# Minibinder mutants against a phage transcriptional regulator

The target is a phage transcriptional regulator from Eubacteriales.

Target sequence: MKIKLARVKLGLTQKELAKKVGISHVTLSKIEKGNYENLTLRTMLKLAAALKTTVQELFFSDEE

Starting binder: SRKAEQAAVRMAIQTIKSGPVSAIPKAAPRAVIIYLRKHGKGEKAIAEWHRLMAELARKGPGDKEVLAKLAKVHSELVRLAEEVLKANQ

A model of the two together, with the target as the first chain:
Amino acid sequence: MKIKLARVKLGLTQKELAKKVGISHVTLSKIEKGNYENLTLRTMLKLAAALKTTVQELFFSDEE
Amino acid sequence: SRKAEQAAVRMAIQTIKSGPVSAIPKAAPRAVIIYLRKHGKGEKAIAEWHRLMAELARKGPGDKEVLAKLAKVHSELVRLAEEVLKANQ
């Protein structure tokens, strides 16, 4: 949820964000739904950077 | 980078410590587990965590007996991750 909100606020499609981070569109879709099966620390860091926020805000906080 | 990765793991550890197991975003223990597996540590605790998460899914997210066991596993995962962080600083 928070990842999707941050992405949408920046005007990025899932495809665009996935390309920026270097993961598949399918992998990003799973992460946005809370499925972290293929999540790596590198990807968490790249997502936070691409979305101009922190890993704490993106992954380790409540939905607000 | 190694430094950024360690910072993310430290944040995950703080998150696990910040409240009851039921209130912790599940990304936090997963980040700790990813880090431990990368360093070949905690296989037993990681397996127990997965078993308890499956049990919680079956019994419901508020099952107090499973949550109590999960709290113990979270503590062990944190202890192991802190050891790995210290060894690799």

All structures and binding outcomes here are predictions, with no affinity measurements behind them.

## Glutamate 5 to lysine, alanine 28 to valine

Binder Glu5 lies in helix 1 and Ala28 in helix 2. Neither has assignable contacts, since the starting binder, the first working design, has no reliable placement on the target. Predicted binding is essentially unchanged. Placement stays uncertain, and the pair is not kept.

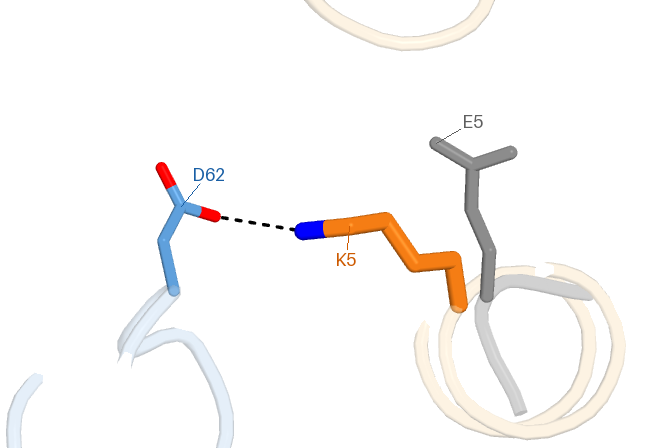
Glutamate 5 to lysine, overlaid near target Asp62, with the old side chain gray, the new one orange and target residues blue. In every panel, a dashed line is a polar contact in that particular model; the text counts only contacts that most of the models share.

## Alanine 31 to tyrosine

This mutation replaces a methyl side chain on binder helix 2 with an aromatic one. It is predicted to be harmful. Neither version docks convincingly, so contacts cannot say why.

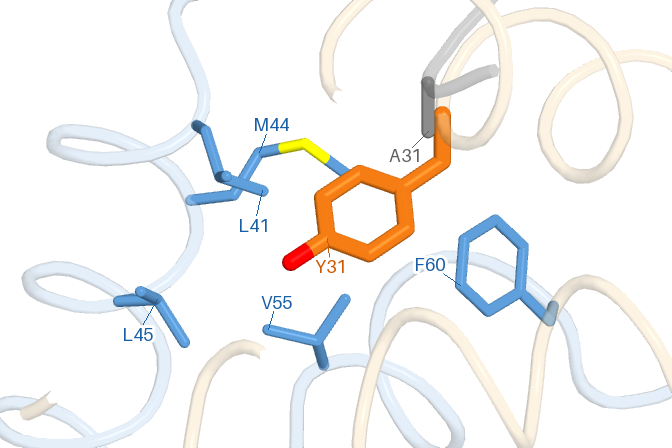
Alanine 31 to tyrosine, with target Leu41, Met44, Leu45, Val55 and Phe60.

## Alanines 8 and 12 to tryptophan

Two small residues on binder helix 1 become bulky. Predicted binding is reduced. Crowding is conceivable, but no trustworthy complex supports that reading.

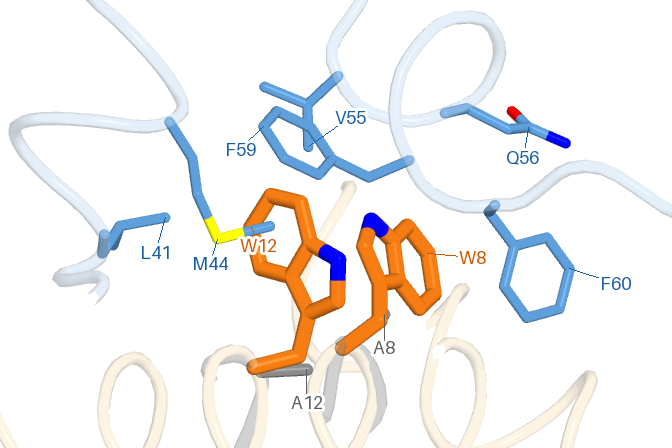
Alanines 8 and 12 to tryptophan, overlaid near target Leu41, Met44, Val55 and Phe60.

## Methionine 11 to glutamate, threonine 15 to isoleucine

Binder helix 1 gains a negative charge and, one turn later, loses a hydroxyl. The pair is predicted to be harmful, and the interface remains undefined.

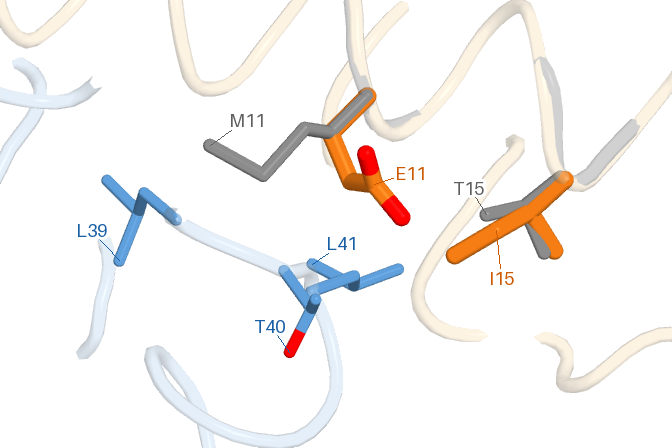
Methionine 11 to glutamate and threonine 15 to isoleucine, overlaid near target Leu39, Thr40 and Leu41.

## Alanine 12 to tyrosine, proline 25 to leucine

This mutant adds a ring to helix 1 and removes a proline from a binder loop. Predicted binding is reduced. The loop may become more flexible, though the unsettled docking leaves the cause open.

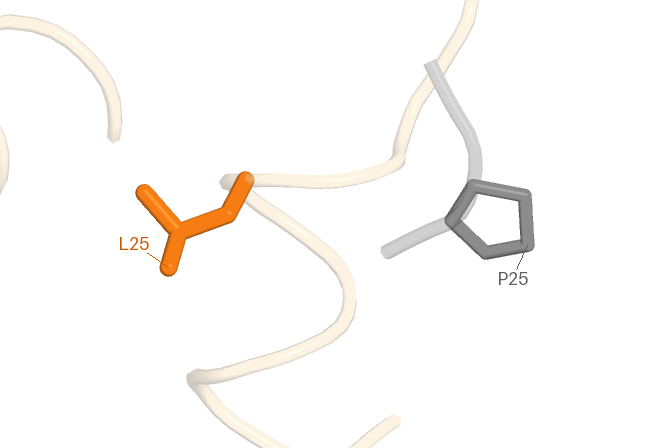
Proline 25 to leucine in overlay, with no target residue near enough to draw.

## Alanine 12 and arginine 30 to methionine

Each of the binder's first two helices receives a flexible, nonpolar side chain. The combination is predicted to be harmful, with no dependable contacts to explain it.

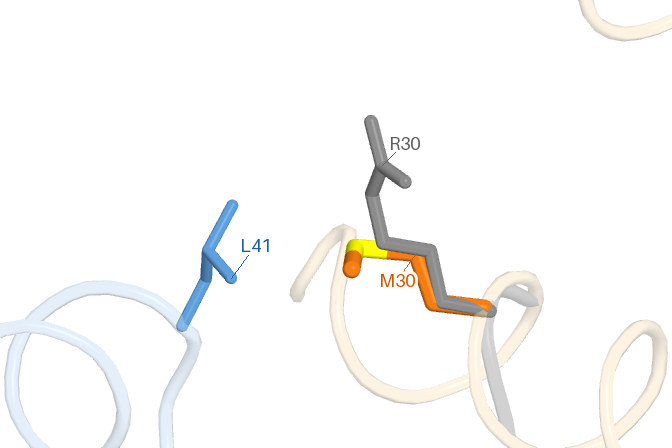
Arginine 30 to methionine, overlaid near target Leu41.

## Threonine 15 to isoleucine, isoleucine 34 to threonine

Binder helices 1 and 2 exchange a polar and a nonpolar branched residue. Predicted binding is reduced, and the binder's orientation is still unresolved.

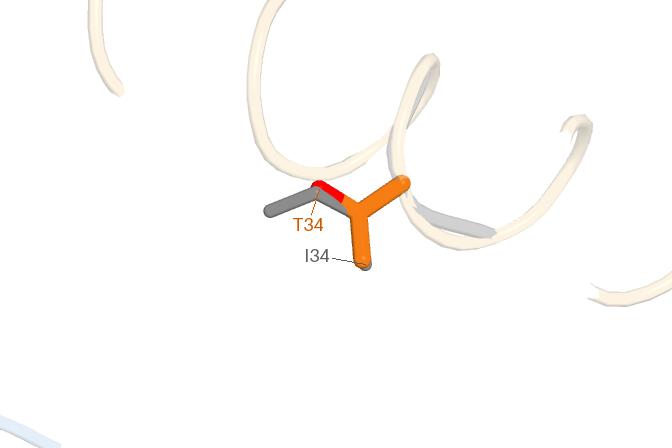
Isoleucine 34 to threonine in overlay, with no target residue within drawing range.

## Alanine 12 to glycine, alanine 31 to arginine

Binder helix 1 loses a methyl group while helix 2 gains a long, charged side chain. This is predicted to be harmful. Glycine may loosen the helix, but neither mutation can be blamed individually. The starting binder remains the working design.

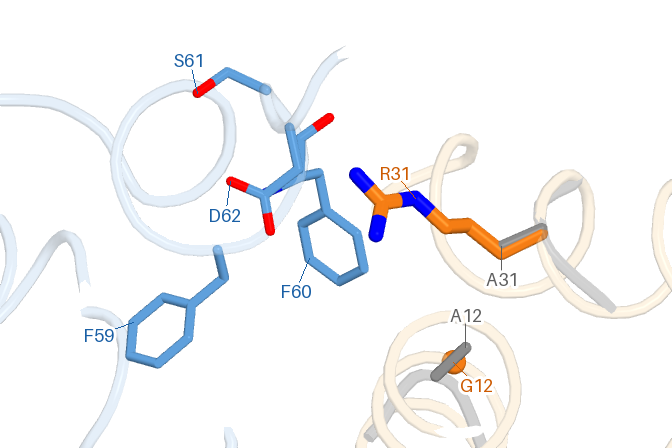
Alanine 12 to glycine and alanine 31 to arginine, overlaid near target Phe59, Phe60, Ser61 and Asp62.

## Glycine 19 to lysine

Binder Gly19 sits in the loop after helix 1, with no established partner. Predicted binding is greatly improved. The complex now adopts a well-defined arrangement in which Lys19 forms a salt bridge with target Asp62. Pairing these opposite charges plausibly helps orient the binder, and replacing glycine may also restrain the loop. This mutant becomes the working design.

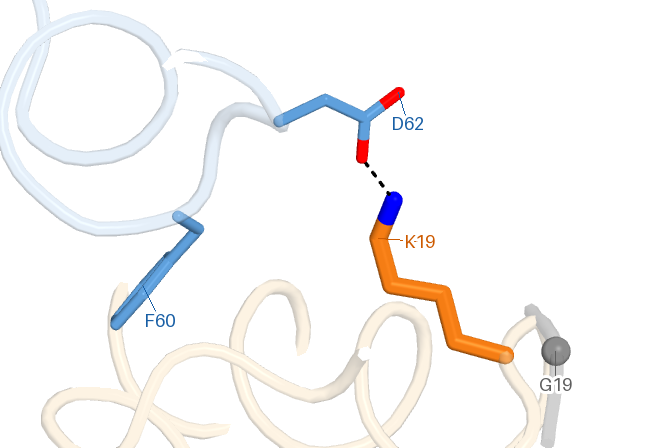
Glycine 19 to lysine, with target Phe60 and Asp62.

## Glutamate 5 to aspartate

In the working design, Glu5 of helix 1 rests against target Leu41 and Leu45. Shortening it by one methylene is predicted to be very harmful. Asp5 retains Leu41 but no longer reaches Leu45. Since the charge is the same, the likely costs are poorer coverage of the leucines and aspartate's weaker preference for helices.

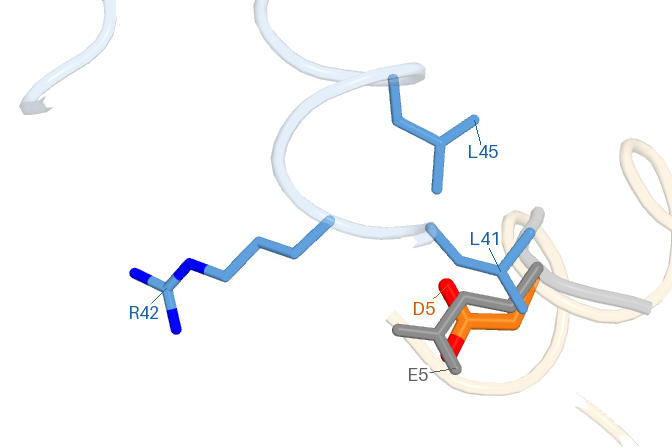
Glutamate 5 to aspartate, with target Leu41, Arg42 and Leu45.

## Alanine 23 to arginine, arginine 30 to lysine

Binder Ala23, in the loop, has no lasting target contact, while Arg30 of helix 2 lies against target Tyr36. The pair is predicted to be helpful and is carried forward. Arg23 grazes target Asp62, Lys30 keeps the Tyr36 contact, and binder Ile34 gains packing against target Leu39. Extra positive charge near Asp62 or better seating of helix 2 could account for the gain, but the two mutations cannot be separated.

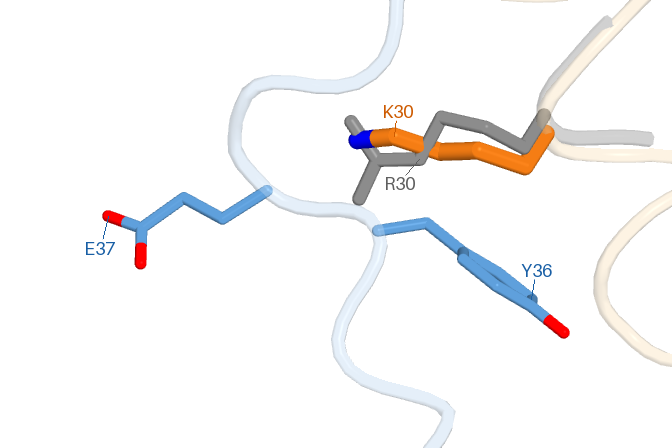
Arginine 30 to lysine, with target Tyr36 and Glu37.

## Threonine 15 to isoleucine

Binder Thr15, on helix 1, touches target Phe60. With isoleucine in its place, predicted binding is reduced. Ile15 meets the same residue, so the contacts offer no clear explanation. An aromatic neighbor does not guarantee that a more hydrophobic side chain will fit better.

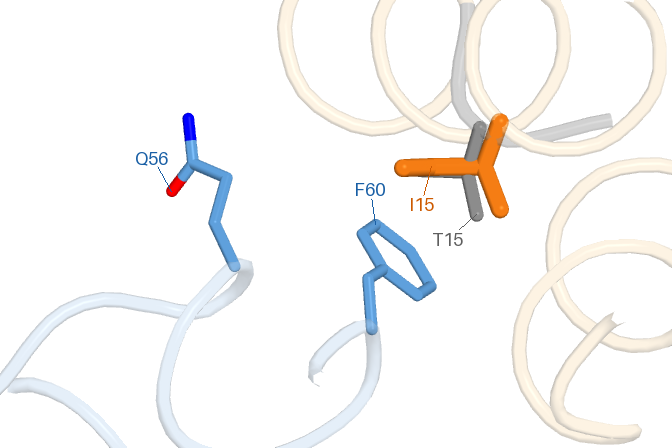
Threonine 15 to isoleucine, with target Gln56 and Phe60.

## Methionine 11 to alanine, isoleucine 34 to methionine

Binder Met11 contacts target Gln56 and Phe60, and binder Ile34 covers target Leu39, Thr40 and Leu41. Together the mutations are predicted to be harmful. Both positions keep their partners, and binder Ala8 gains packing against target Val55. However, binder Glu5 loses target Leu45, and binder Lys26 loses its packing against target Gly34. The altered side-chain shapes may shift the helices at the expense of these outer contacts.

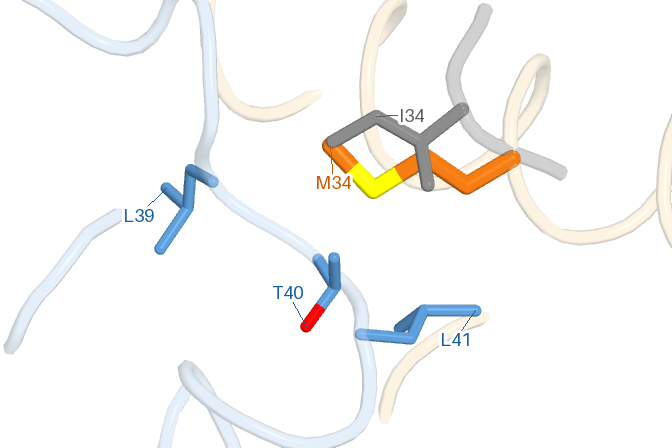
Isoleucine 34 to methionine, with target Leu39, Thr40 and Leu41.

## Lysine 19 to arginine, lysine 72 to proline

Binder Lys19 pairs with target Asp62, whereas Lys72 in helix 4 has no persistent target partner. The mutations are predicted to be harmless but bring no gain, so the working design stays. Arg19 trades the salt bridge for a hydrogen bond to the backbone of target Phe60. This suggests that a long, positive side chain can engage the region in more than one way.

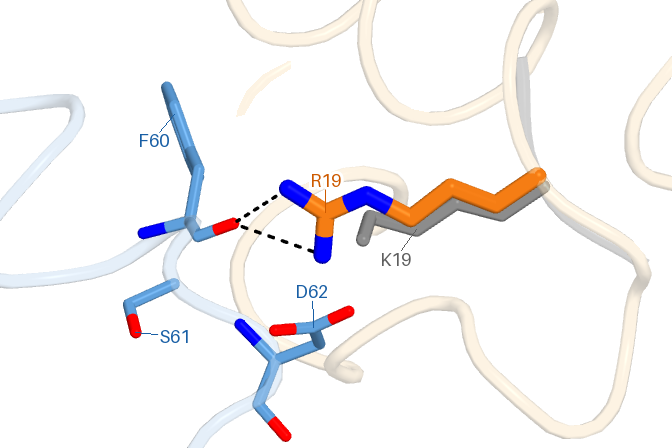
Lysine 19 to arginine, with target Phe60, Ser61 and Asp62.

## Alanine 12 to histidine, lysine 19 to asparagine

Binder Ala12 sits against target Phe60, and Lys19 supplies the salt bridge to target Asp62. Predicted binding is sharply reduced. The mutant can no longer be placed reliably. Histidine may crowd Phe60, and the short, neutral asparagine cannot form a salt bridge, so either or both could be responsible.

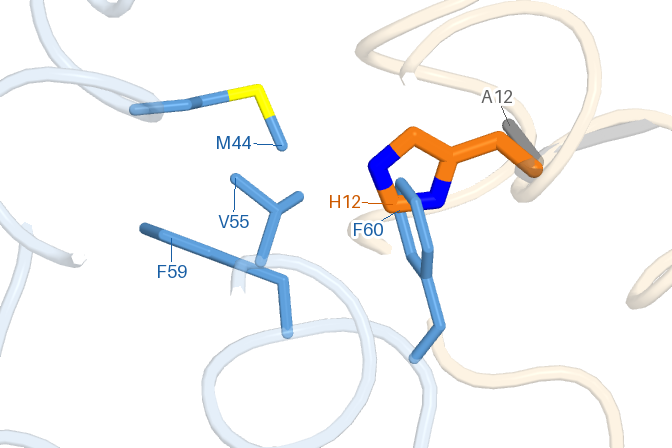
Alanine 12 to histidine, laid onto the earlier complex near target Met44, Val55, Phe59 and Phe60.

## Alanine 4 to glutamate, lysine 30 to leucine

Binder Ala4, early in helix 1, touches target Leu45, while Lys30 leans on target Tyr36. This pair is predicted to be strongly harmful. Both contacts survive, but binder Ile34 loses target Leu39. A carboxylate beside nonpolar Leu45 may be costly, or the branched leucine may seat helix 2 differently.

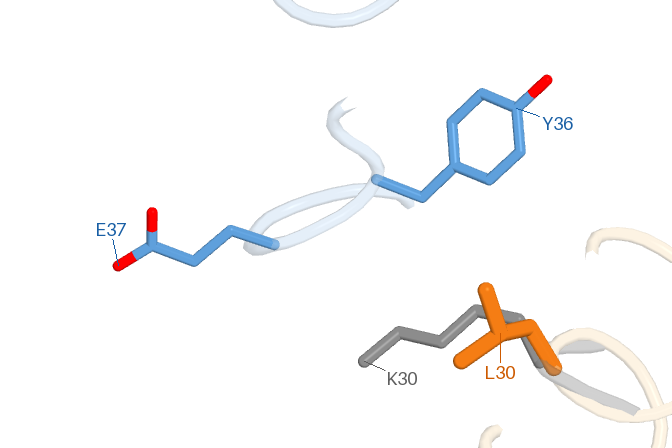
Lysine 30 to leucine, with target Tyr36 and Glu37.

## Alanine 8 to valine, lysine 38 to glutamine

Binder Ala8 only brushes target Val55 and Phe60, and Lys38 on helix 2 makes no consistent contact. Predicted binding is improved, and both mutations join the working design. Val8 nestles among target Leu41, Met44, Leu45, Val55 and Phe60, while Gln38 just reaches Leu41. Binder Glu5 gives up Leu45, perhaps affordably now that Val8 covers it. Filling this hydrophobic hollow with a modestly larger side chain is the likeliest benefit, although valine is not tested alone.

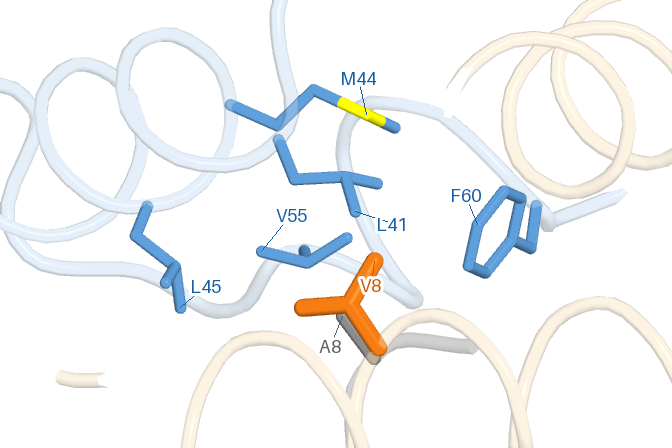
Alanine 8 to valine, with target Leu41, Met44, Leu45, Val55 and Phe60.

## Alanine 12 to arginine

Binder Ala12 still lies against target Phe60. Arginine here is predicted to be severely harmful, and the complex loses its defined arrangement. A long, charged side chain probably cannot fit against this aromatic surface. Every earlier mutant replacing Ala12, even with glycine, also fares worse, though each carries a second mutation.

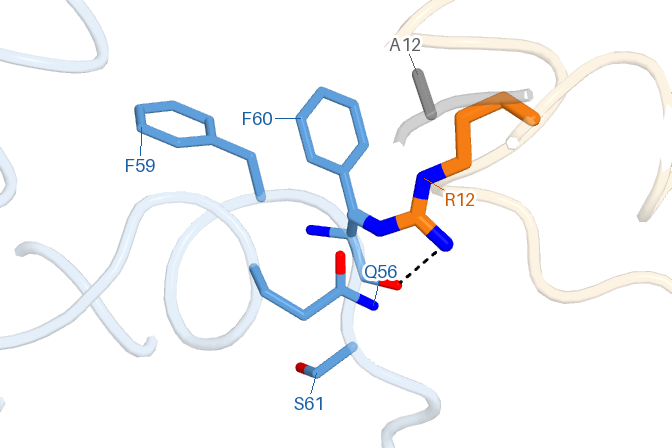
Alanine 12 to arginine, with target Gln56, Phe59, Phe60 and Ser61.

## Glutamate 5 to isoleucine, glutamine 38 to methionine

Binder Glu5 rests on target Leu41, which Gln38 touches lightly. With both made nonpolar, predicted binding is reduced. Ile5 holds no stable contact, and Met38 remains marginal. Elsewhere, binder Val8, Val9 and Ile34 lose target Met44, Leu41 and Leu39, respectively. These scattered losses suggest that the helices shift, and the pair is not kept.

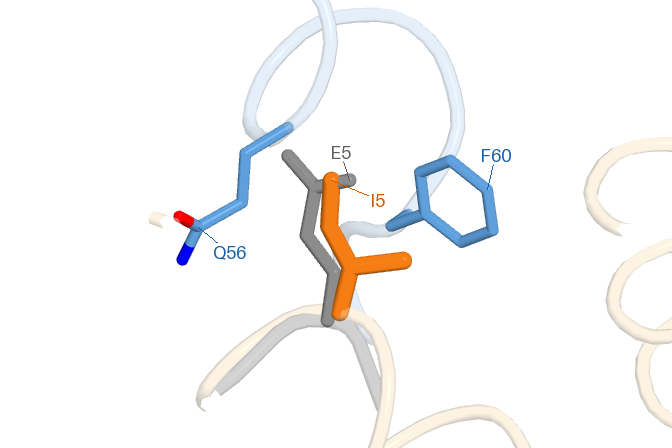
Glutamate 5 to isoleucine, overlaid near target Gln56 and Phe60.

## What the target wants from a binder

The best design carries Val8, Lys19, Arg23, Lys30 and Gln38. Its interface is confidently modelled, and its predicted binding is greatly improved over the start.

Final binder: SRKAEQAVVRMAIQTIKSKPVSRIPKAAPKAVIIYLRQHGKGEKAIAEWHRLMAELARKGPGDKEVLAKLAKVHSELVRLAEEVLKANQ

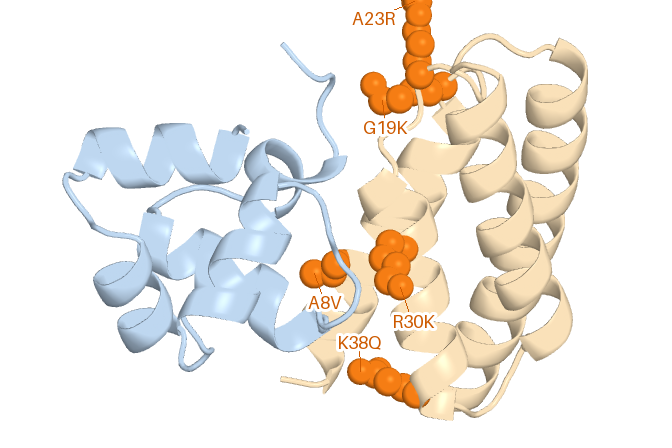
The final complex, with the target pale blue, the binder pale orange and side chains that differ from the start as orange spheres.

The predictions favor two helices fitted closely over the target's hydrophobic surface. Binder Val8 occupies the hollow between target Leu41 and Phe60, while Met11, Ala12, Thr15, Pro25, Ala27, Ala28 and Ala31 of the binder surround Phe60. Binder Ile34 covers target Leu39 through Leu41, with binder Val9 and Tyr35 also meeting Leu41. Moderate nonpolar bulk appears to suit position 8, alanine positions 12 and 31, and threonine position 15.

At the edges, the predictions favor long polar side chains on the binder: Glu5 against target Leu41, and Lys26 and Lys30 against target Tyr36, with Lys26 also hydrogen bonding to the backbone of target Gly34. They favor lysine, or probably arginine, at loop position 19, although its salt bridge to target Asp62 is not among the final model's firm contacts.

The predictions argue against enlarging Ala12 or Ala31, shortening Glu5 and placing isoleucine at position 15. Mutants that make positions 5, 30 or 38 nonpolar also have reduced predicted binding, though that evidence comes only from paired mutations.